The target is an ABM domain-containing protein with this sequence: MILEVAVLDVIAGRTPQFEINFNMAKKLISSIEGFADLQLQRCLEQPNRYILLVNWDTLESHTTGFRQSAVYQEWKKLLHEFYNPFPVVQHYELINEA

The starting binder is a nanobody, numbered sequentially rather than by an antibody scheme: QVQLQESGGGLVQAGGSLRLSCAASGISVSIYNAAWYRQTPGKQRERIAIIYLSGNTYYVDSVKGRFTISRDDAKNTMYLQMNSLIPEDTAVYYCNLIGYAYGRLGDFWGRGTQVTVSS

Structure prediction before any mutation:
Amino acid sequence: MILEVAVLDVIAGRTPQFEINFNMAKKLISSIEGFADLQLQRCLEQPNRYILLVNWDTLESHTTGFRQSAVYQEWKKLLHEFYNPFPVVQHYELINEA
Amino acid sequence: QVQLQESGGGLVQAGGSLRLSCAASGISVSIYNAAWYRQTPGKQRERIAIIYLSGNTYYVDSVKGRFTISRDDAKNTMYLQMNSLIPEDTAVYYCNLIGYAYGRLGDFWGRGTQVTVSS
């Protein structure tokens, strides 16, 4: 299980439409083999900022399976117009939990 | 028009088995991932099993080892074999076809079938 993390900075005034489009986009990514689950959380201190957390079975499920799919092109069409700046995406493995 | 129709639900005693079927018309199951969801009153619908185009399957922990998803492309039908049923399996079960084909997302649902597991 690998955690994808992206901090999303959404253009001011566009957050309602971003959230509507995200409801569609989550169905796209959920159709990819190796997808486990996701959360989209909104930052309380900066209302145009979100964190996207996605659990994948393997790193390759995200980087090859999703990112090289035709589904990813539709993901971009739904979401990329809202980002300023574009997010840095990083992957984490679990080291400890309580 | 696209229709998914579940069948095989009903009342069953704990420890028993059911086989759900989902027949598709107006769409081919062979080009989509096939999934089963369930919903209990007051909760959100949860995906409990999926079979991908690759043939690989995934199950949530609560049904793993007891439920088996399959599909028959020639009959345009998908199935859920449910064994060792427990009262917690009581829910409305929905079939779902989801995936990207013909340049767009397909996301198709059946109307649901009730499964009730009595003690």
């Amino acid at each position: 299980m690998i955690l994808e993390v992206a901090v999303l900075d959404v253009i001011a005034g566009r957050t309602p439409q971003f959230e509507i489009n995200f409801n569609m986009a989550k169905k796209l990514i959920s159709s990819i083999e190796g997808f486990a689950d996701l959360q989209l959380q909104r930052c309380l201190e900066q209302p145009n900022r979100y964190i996207l957390l996605v659990n994948w079975d393997t790193l390759e499920s995200h980087t090859t399976g999703f990112r090289q799919s035709a589904v990813y092109q539709e993901w971009k069409k739904l979401l990329h117009e809202f980002y300023n700046p574009f997010p840095v995406v990083q992957h984490y493995e679990l080291i400890n939990e309580a | 028009q696209v229709q998914l129709q579940e069948s095989g639900g009903g009342l069953v005693q704990a420890g028993g088995s059911l086989r759900l079927s989902c027949a598709a018309s107006g769409i081919s199951v062979s080009i989509y991932n096939a999934a089963w969801y369930r919903q209990t009153p007051g909760k959100q619908r949860e995906r409990i099993a999926i079979i991908y185009l690759s043939g690989n399957t995934y199950y949530v922990d609560s049904v793993k080892g007891r439920f088996t998803i399959s599909r028959d492309d020639a009959k345009n039908t998908m199935y859920l074999q449910m064994n060792s049923l427990i009262p917690e399996d009581t829910a409305v079960y929905y079939c779902n076809l989801i995936g990207y084909a013909y340049g767009r997302l397909g996301d198709f649902w059946g109307r649901g079938t009730q499964v009730t597991v009595s003690s």

All structures and outcomes below are computed predictions, plausible but not verified by measurement.

Round 1. The starting design is the first reference, the best design so far against which a swap is judged. It has no reliable placement on the target, so its contacts are unknown. Is changing its CDR3 glycine 99 to aspartate expected to give the target a stronger partner?

Prediction: No, a weaker one. The variant cannot be placed reliably either. Aspartate adds charge and restricts a backbone that glycine leaves flexible, and either effect might be responsible. Gly99 stays.

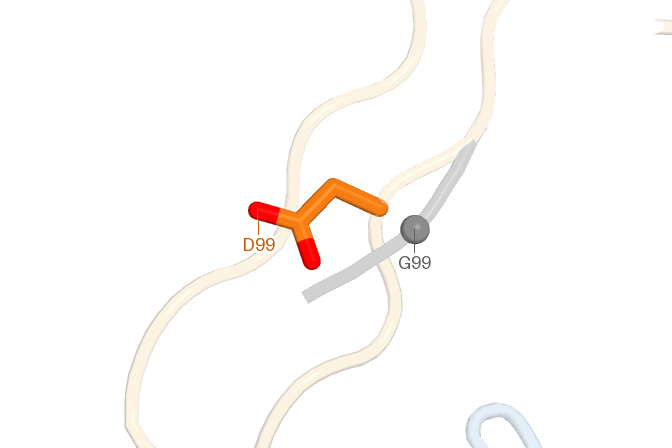
Glycine 99 to aspartate, with no target residue near enough to draw; close-ups show the old side chain in gray, the new in orange and target residues in blue. Each close-up shows one of several predicted models, with close polar atoms joined by dashes; only those that persist from model to model count as bonds in the text.

Round 2. Is leucine 105 to aspartate, at a binder CDR3 position whose partners are unknown, predicted to be a gain-of-affinity swap?

Prediction: No, it reduces modelled affinity. The binding geometry remains uncertain, so the cost of trading a hydrophobic side chain for a charged one cannot be traced to a contact. Leu105 stays.

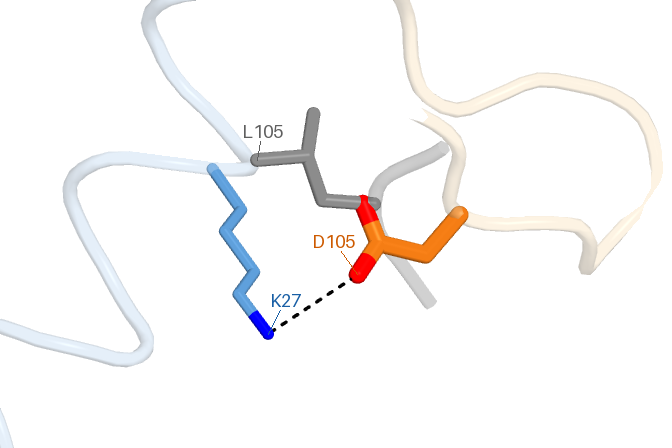
Leucine 105 to aspartate, shown with target Lys27.

Round 3. The binder's Tyr52, in CDR2, also has no assignable contacts. Is tyrosine 52 to leucine likely to harm binding?

Prediction: Yes, it is likely harmful. No dependable pose emerges, though the result suggests that an aliphatic side chain cannot stand in for the ring or its hydroxyl. The reference is unchanged.

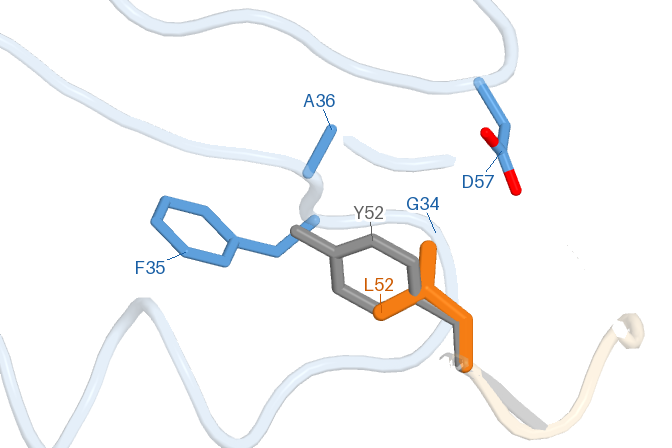
Tyrosine 52 to leucine, with target Gly34, Phe35, Ala36 and Asp57.

Round 4. Two binder swaps come together: serine 54 to tyrosine in CDR2 and leucine 105 to tyrosine in CDR3. Neither old residue has a known partner. Is the pair bad news for predicted binding?

Prediction: Yes, it is bad news, and both are dropped. Each adds aromatic bulk, but the pose is still unresolved and neither can be singled out as the cause.

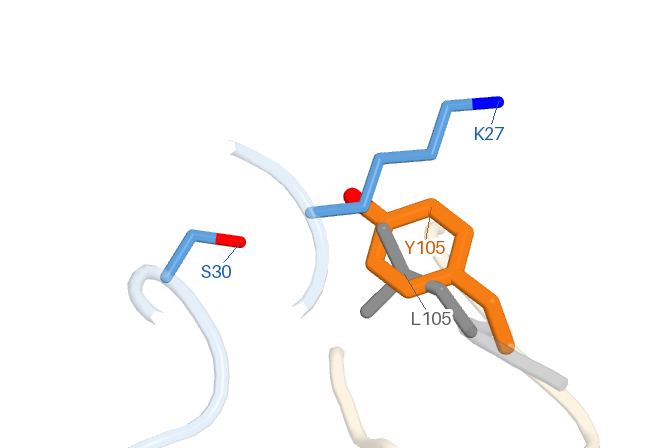
Leucine 105 to tyrosine, with target Lys27 and Ser30.

Round 5. In which direction does glycine 103 to tryptophan, in CDR3 of the still unplaced binder, shift expected affinity?

Prediction: Neither direction; affinity is likely about the same. The variant also lacks a trustworthy pose. Tolerance of so large a side chain hints that the position has room around it. Gly103 is retained.

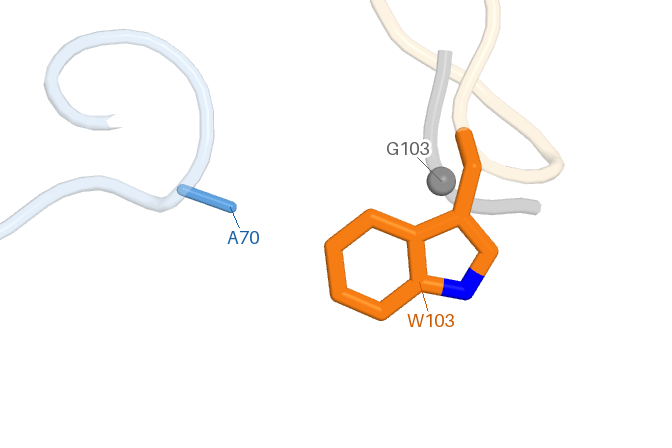
Glycine 103 to tryptophan, with target Ala70.

Round 6. Do tyrosine 58 to aspartate in CDR2 and tyrosine 102 to aspartate in CDR3, replacing binder rings with unknown contacts, give the target a stronger predicted partner?

Prediction: Yes, a stronger one, and this becomes the reference. The binder now has a credible pose, but the new residues' contacts do not explain the gain. Its Asp58 lies near the target's Asp57, a normally unfavorable pairing of like charges, and its Asp102 makes no lasting contact. Either swap, or both, could be responsible.

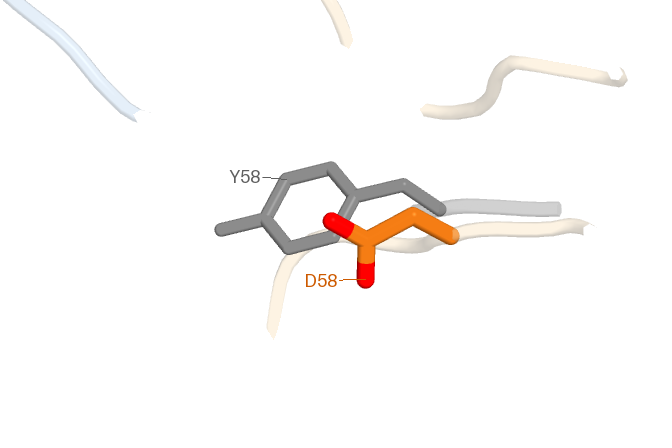
Tyrosine 58 to aspartate, with no target residue near enough to draw.

Round 7. The binder's Tyr100, in CDR3, rests against the target's helical residues Ala70, Val71 and Glu74 and hydrogen-bonds to Glu74. Is tyrosine 100 to phenylalanine predicted to gain affinity?

Prediction: No, computed affinity is essentially unchanged. Phe100 lies against target Leu28, Val71 and Glu74. Hydrophobic contact with Leu28 may offset the hydrogen bond lost with the hydroxyl. The reference keeps Tyr100.

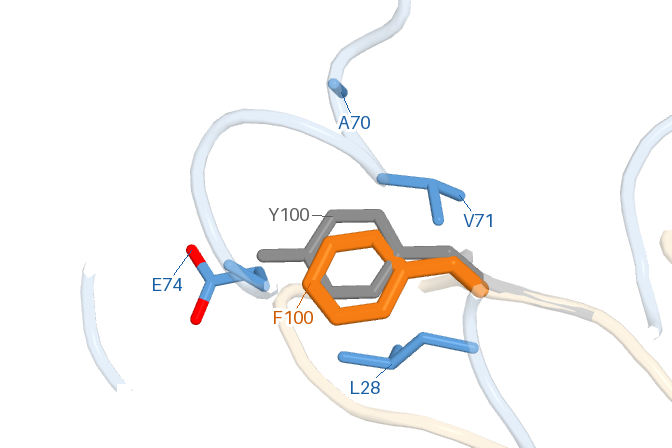
Tyrosine 100 to phenylalanine, with target Leu28, Ala70, Val71 and Glu74.

Round 8. The binder's Asn33, in CDR1, hydrogen-bonds to the backbone of target Ser31, while its Tyr100 meets target Ala70, Val71 and Glu74. Are asparagine 33 to aspartate and tyrosine 100 to tryptophan together likely to harm binding?

Prediction: Yes, they are likely very harmful, and neither is kept. The binder loses its defined placement. Aspartate cannot donate a hydrogen bond as asparagine does, and tryptophan may crowd the helix, but this round cannot separate those possibilities.

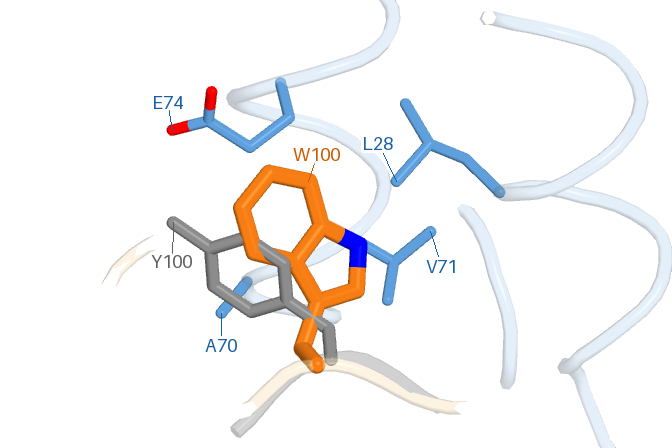
Tyrosine 100 to tryptophan, with target Leu28, Ala70, Val71 and Glu74.

Round 9. The binder's Tyr52 leans on Glu33 in a target loop. Is tyrosine 52 to arginine bad news for modelled binding?

Prediction: Yes, very bad news. Although a positive charge near glutamate looks attractive, no convincing pose remains. The loop probably needs a broad ring to rest against more than it needs an opposite charge here. The swap is discarded.

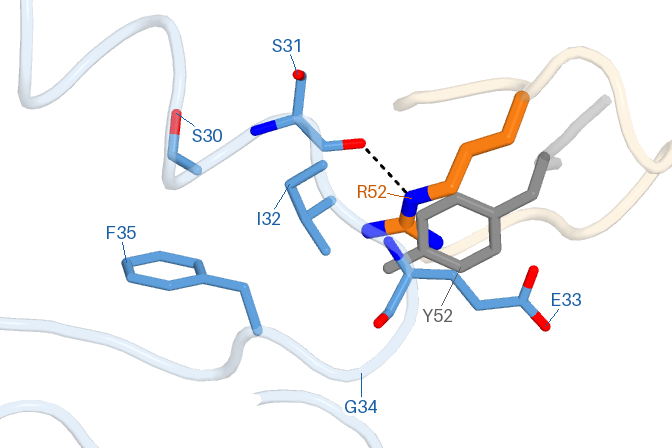
Tyrosine 52 to arginine, with target residues Ser30 through Phe35.

Round 10. The binder's Tyr100 contacts target Ala70 and Val71 and both touches and hydrogen-bonds to Glu74. Which way does tyrosine 100 to lysine move predicted affinity?

Prediction: Upward; affinity likely rises, and Lys100 joins the reference. It touches target Ala70 and forms a salt bridge with Glu74, a plausible source of the gain. Elsewhere, binder Tyr52, Ile98 and Leu105 pick up target Ile32, Ser31 and Glu74, respectively. Binder Asp58 is no longer close to target Asp57, which may also help, while binder Leu105 and Asp107 stop pressing against target Lys27.

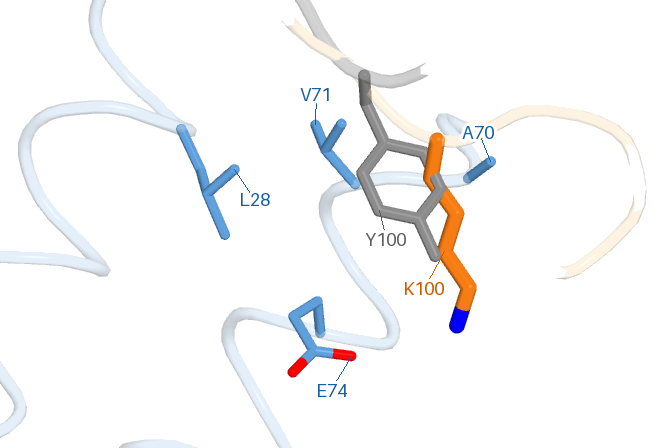
Tyrosine 100 to lysine, with target Leu28, Ala70, Val71 and Glu74.

Round 11. The binder's Tyr52 now covers target Ile32 and Glu33. In this setting, is tyrosine 52 to leucine expected to make a stronger partner than the reference?

Prediction: No, a far weaker one, with no reliable pose. Leucine is hydrophobic enough to suit isoleucine, but its shorter, branched shape probably cannot reproduce the flat face of a ring. As in round 3, it is dropped.

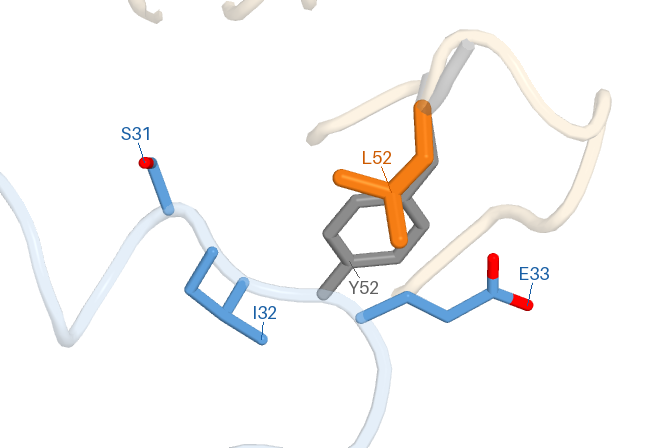
Tyrosine 52 to leucine, with target Ser31, Ile32 and Glu33.

Round 12. Is tyrosine 52 to tryptophan, at the same binder contact with target Ile32 and Glu33, predicted to be a gain-of-affinity swap?

Prediction: Yes, modelled affinity improves, and Trp52 is carried forward. It touches the same residues, perhaps covering them better with its larger ring system, and the pose shifts. The binder's framework Arg47 moves its hydrogen bond from the backbone of target Ser30 to that of Phe35. Binder Leu105 regains target Lys27, and binder Asp58 again approaches target Asp57. Binder Asn56 and Lys100 give up their packing against target Glu33 and Ala70, respectively.

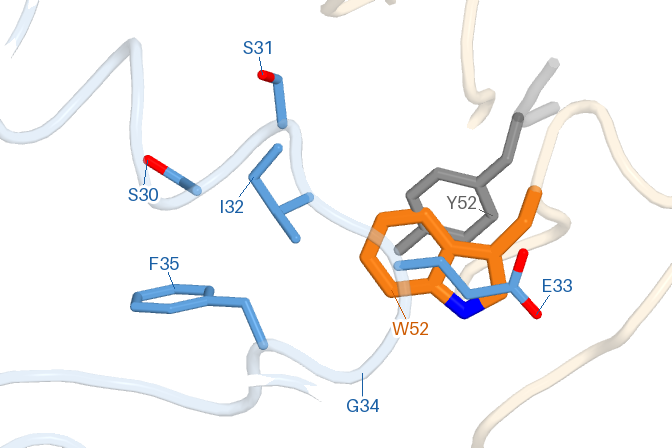
Tyrosine 52 to tryptophan, with target residues Ser30 through Phe35.

Round 13. The binder's Asn56, in CDR2, hydrogen-bonds to target Glu33. Is asparagine 56 to tyrosine likely to hurt binding?

Prediction: Yes, it is likely very harmful. The complex no longer takes a well-defined shape. A compact amide seems suited to reaching Glu33, whereas tyrosine puts its hydrogen-bonding group farther out and may crowd the loop. Asn56 stays.

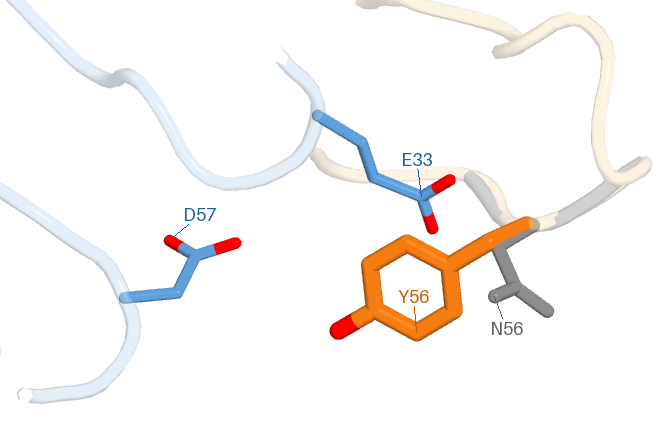
Asparagine 56 to tyrosine, with target Glu33 and Asp57.

Round 14. The binder's Trp52 sits against target Ile32 and Glu33, and its Leu105 against Lys27 and Leu28 in a target helix. Are tryptophan 52 to asparagine and leucine 105 to aspartate bad news for predicted binding?

Prediction: Yes, very bad news, and the reference stands. The pose becomes uncertain. Both swaps remove nonpolar surface that rests on the target, a likely cause, although their shares of the loss are unknown.

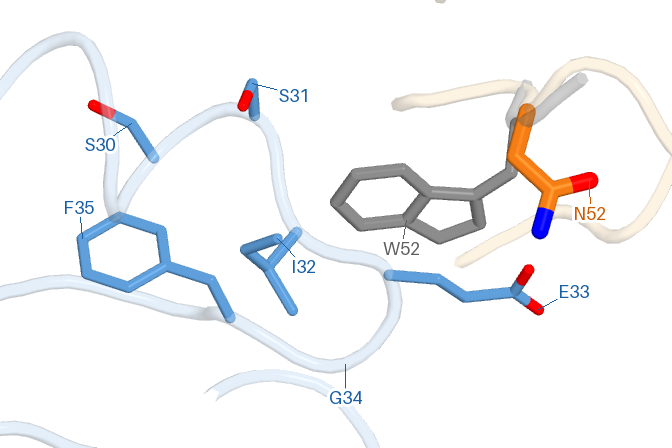
Tryptophan 52 to asparagine, with target residues Ser30 through Phe35.

Round 15. In which direction does tryptophan 52 to phenylalanine, changing the binder ring that meets target Ile32 and Glu33, shift computed affinity?

Prediction: Downward; affinity likely drops sharply, so Trp52 stays. Phe52 still touches both residues, but the pose shifts and the surrounding changes of round 12 reverse, including the return of binder Arg47 from the target's Phe35 backbone to that of Ser30. These contacts alone do not explain so large a loss. Tryptophan's size or its ring NH may matter beyond simply being aromatic.

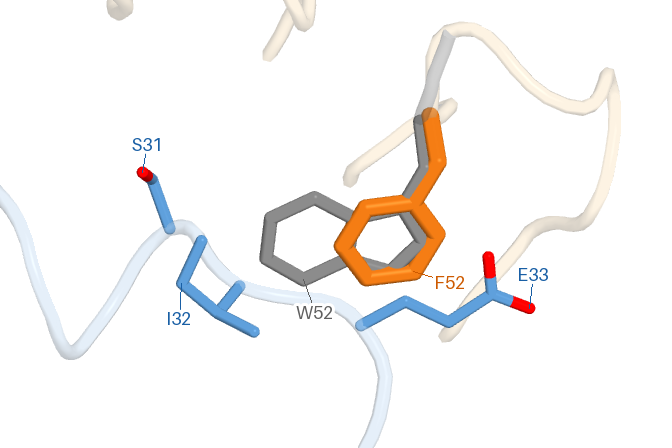
Tryptophan 52 to phenylalanine, with target Ser31, Ile32 and Glu33.

Round 16. The binder's Trp52 lies on target Ile32 and Glu33, and its Asn56 hydrogen-bonds to that glutamate. Do tryptophan 52 to asparagine and asparagine 56 to arginine give the target a stronger predicted partner?

Prediction: No, a much weaker one that cannot be placed with confidence. Arginine may fail to make up for the missing ring, or may be disruptive itself. Neither swap is adopted.

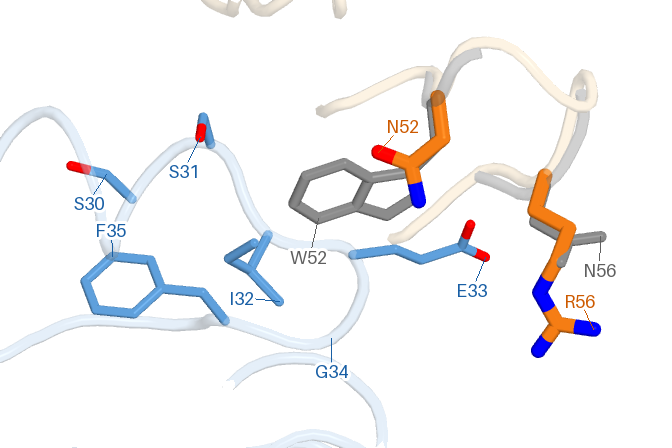
Tryptophan 52 to asparagine and asparagine 56 to arginine, with target residues Ser30 through Phe35.

Round 17. The binder's Asp107, in CDR3, rests against target Lys27 and forms a salt bridge with it. Is aspartate 107 to serine expected to gain affinity?

Prediction: No, it reduces predicted affinity. Ser107 has no consistent contact with the target. Shorter and uncharged, it probably costs the binder its attraction to the lysine. Asp107 stays.

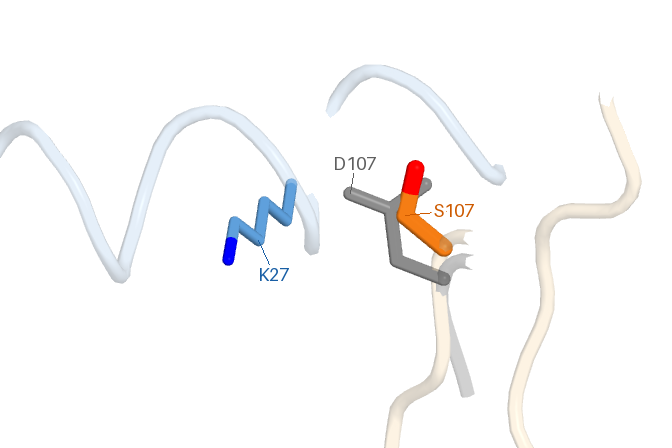
Aspartate 107 to serine, with target Lys27.

Round 18. The binder's Lys100 touches target Val71 and forms a salt bridge with Glu74. Is lysine 100 to phenylalanine likely to harm binding?

Prediction: No, it is likely beneficial, and Phe100 enters the reference. The ring gives up that salt bridge but nestles against target Leu28, Ala70, Val71 and Glu74. Binder Asp107 loses its packing against target Lys27 while keeping their charge pairing. Phenylalanine only matches tyrosine in round 7, and lysine beats tyrosine in round 10, but both comparisons have binder Tyr52. The pose adopted with Trp52 may let a ring cover this largely nonpolar patch more effectively.

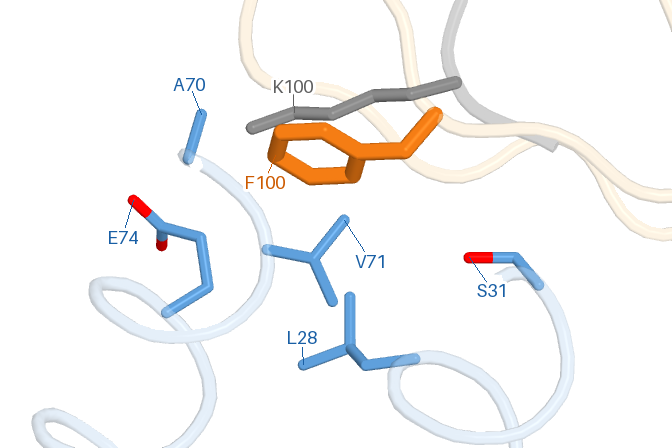
Lysine 100 to phenylalanine, with target Leu28, Ser31, Ala70, Val71 and Glu74.

The best design overall has this sequence: QVQLQESGGGLVQAGGSLRLSCAASGISVSIYNAAWYRQTPGKQRERIAIIWLSGNTDYVDSVKGRFTISRDDAKNTMYLQMNSLIPEDTAVYYCNLIGFADGRLGDFWGRGTQVTVSS

It carries tyrosine 52 to tryptophan, tyrosine 58 to aspartate, tyrosine 100 to phenylalanine and tyrosine 102 to aspartate. It is predicted to bind far better than the start, through a confidently modelled interface.

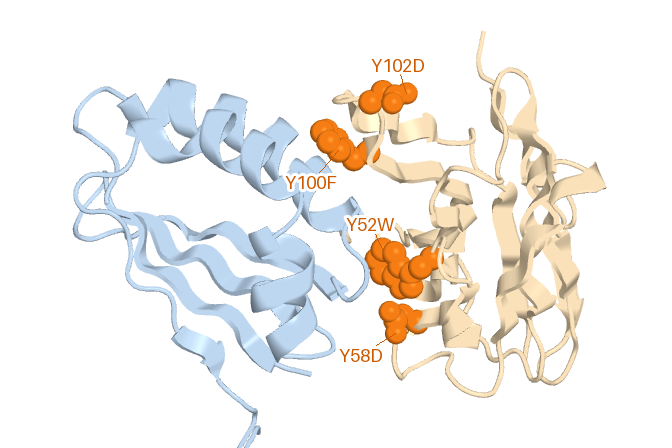
The final complex, with the target in pale blue, the binder in pale orange and side chains that differ from the start as orange spheres.

Against this target, the predictions favor tryptophan at binder position 52, lying on the target's Ile32 and Glu33. With that in place, they favor phenylalanine at 100 against the target's helical patch of Leu28, Ala70, Val71 and Glu74, whereas lysine is the best residue tried there alongside Tyr52. They also favor keeping the binder's hydrophobic Leu105 on target Lys27 and Leu28, its acidic Asp107 paired with Lys27, and its compact, polar Asn56 bonded to target Glu33.

In supporting roles, binder Ser54 hydrogen-bonds to target Glu33, binder Ile98 rests on target Ser31, and binder Asn33 and Arg47 bond to the target backbone at Ser31 and Phe35, respectively. The binder's aspartates at 58 and 102 are favored as a pair, for unclear reasons. The predictions argue against leucine, arginine or phenylalanine at binder position 52, tyrosine at 56, aspartate at 99 or 105, and loss of the charge at 107.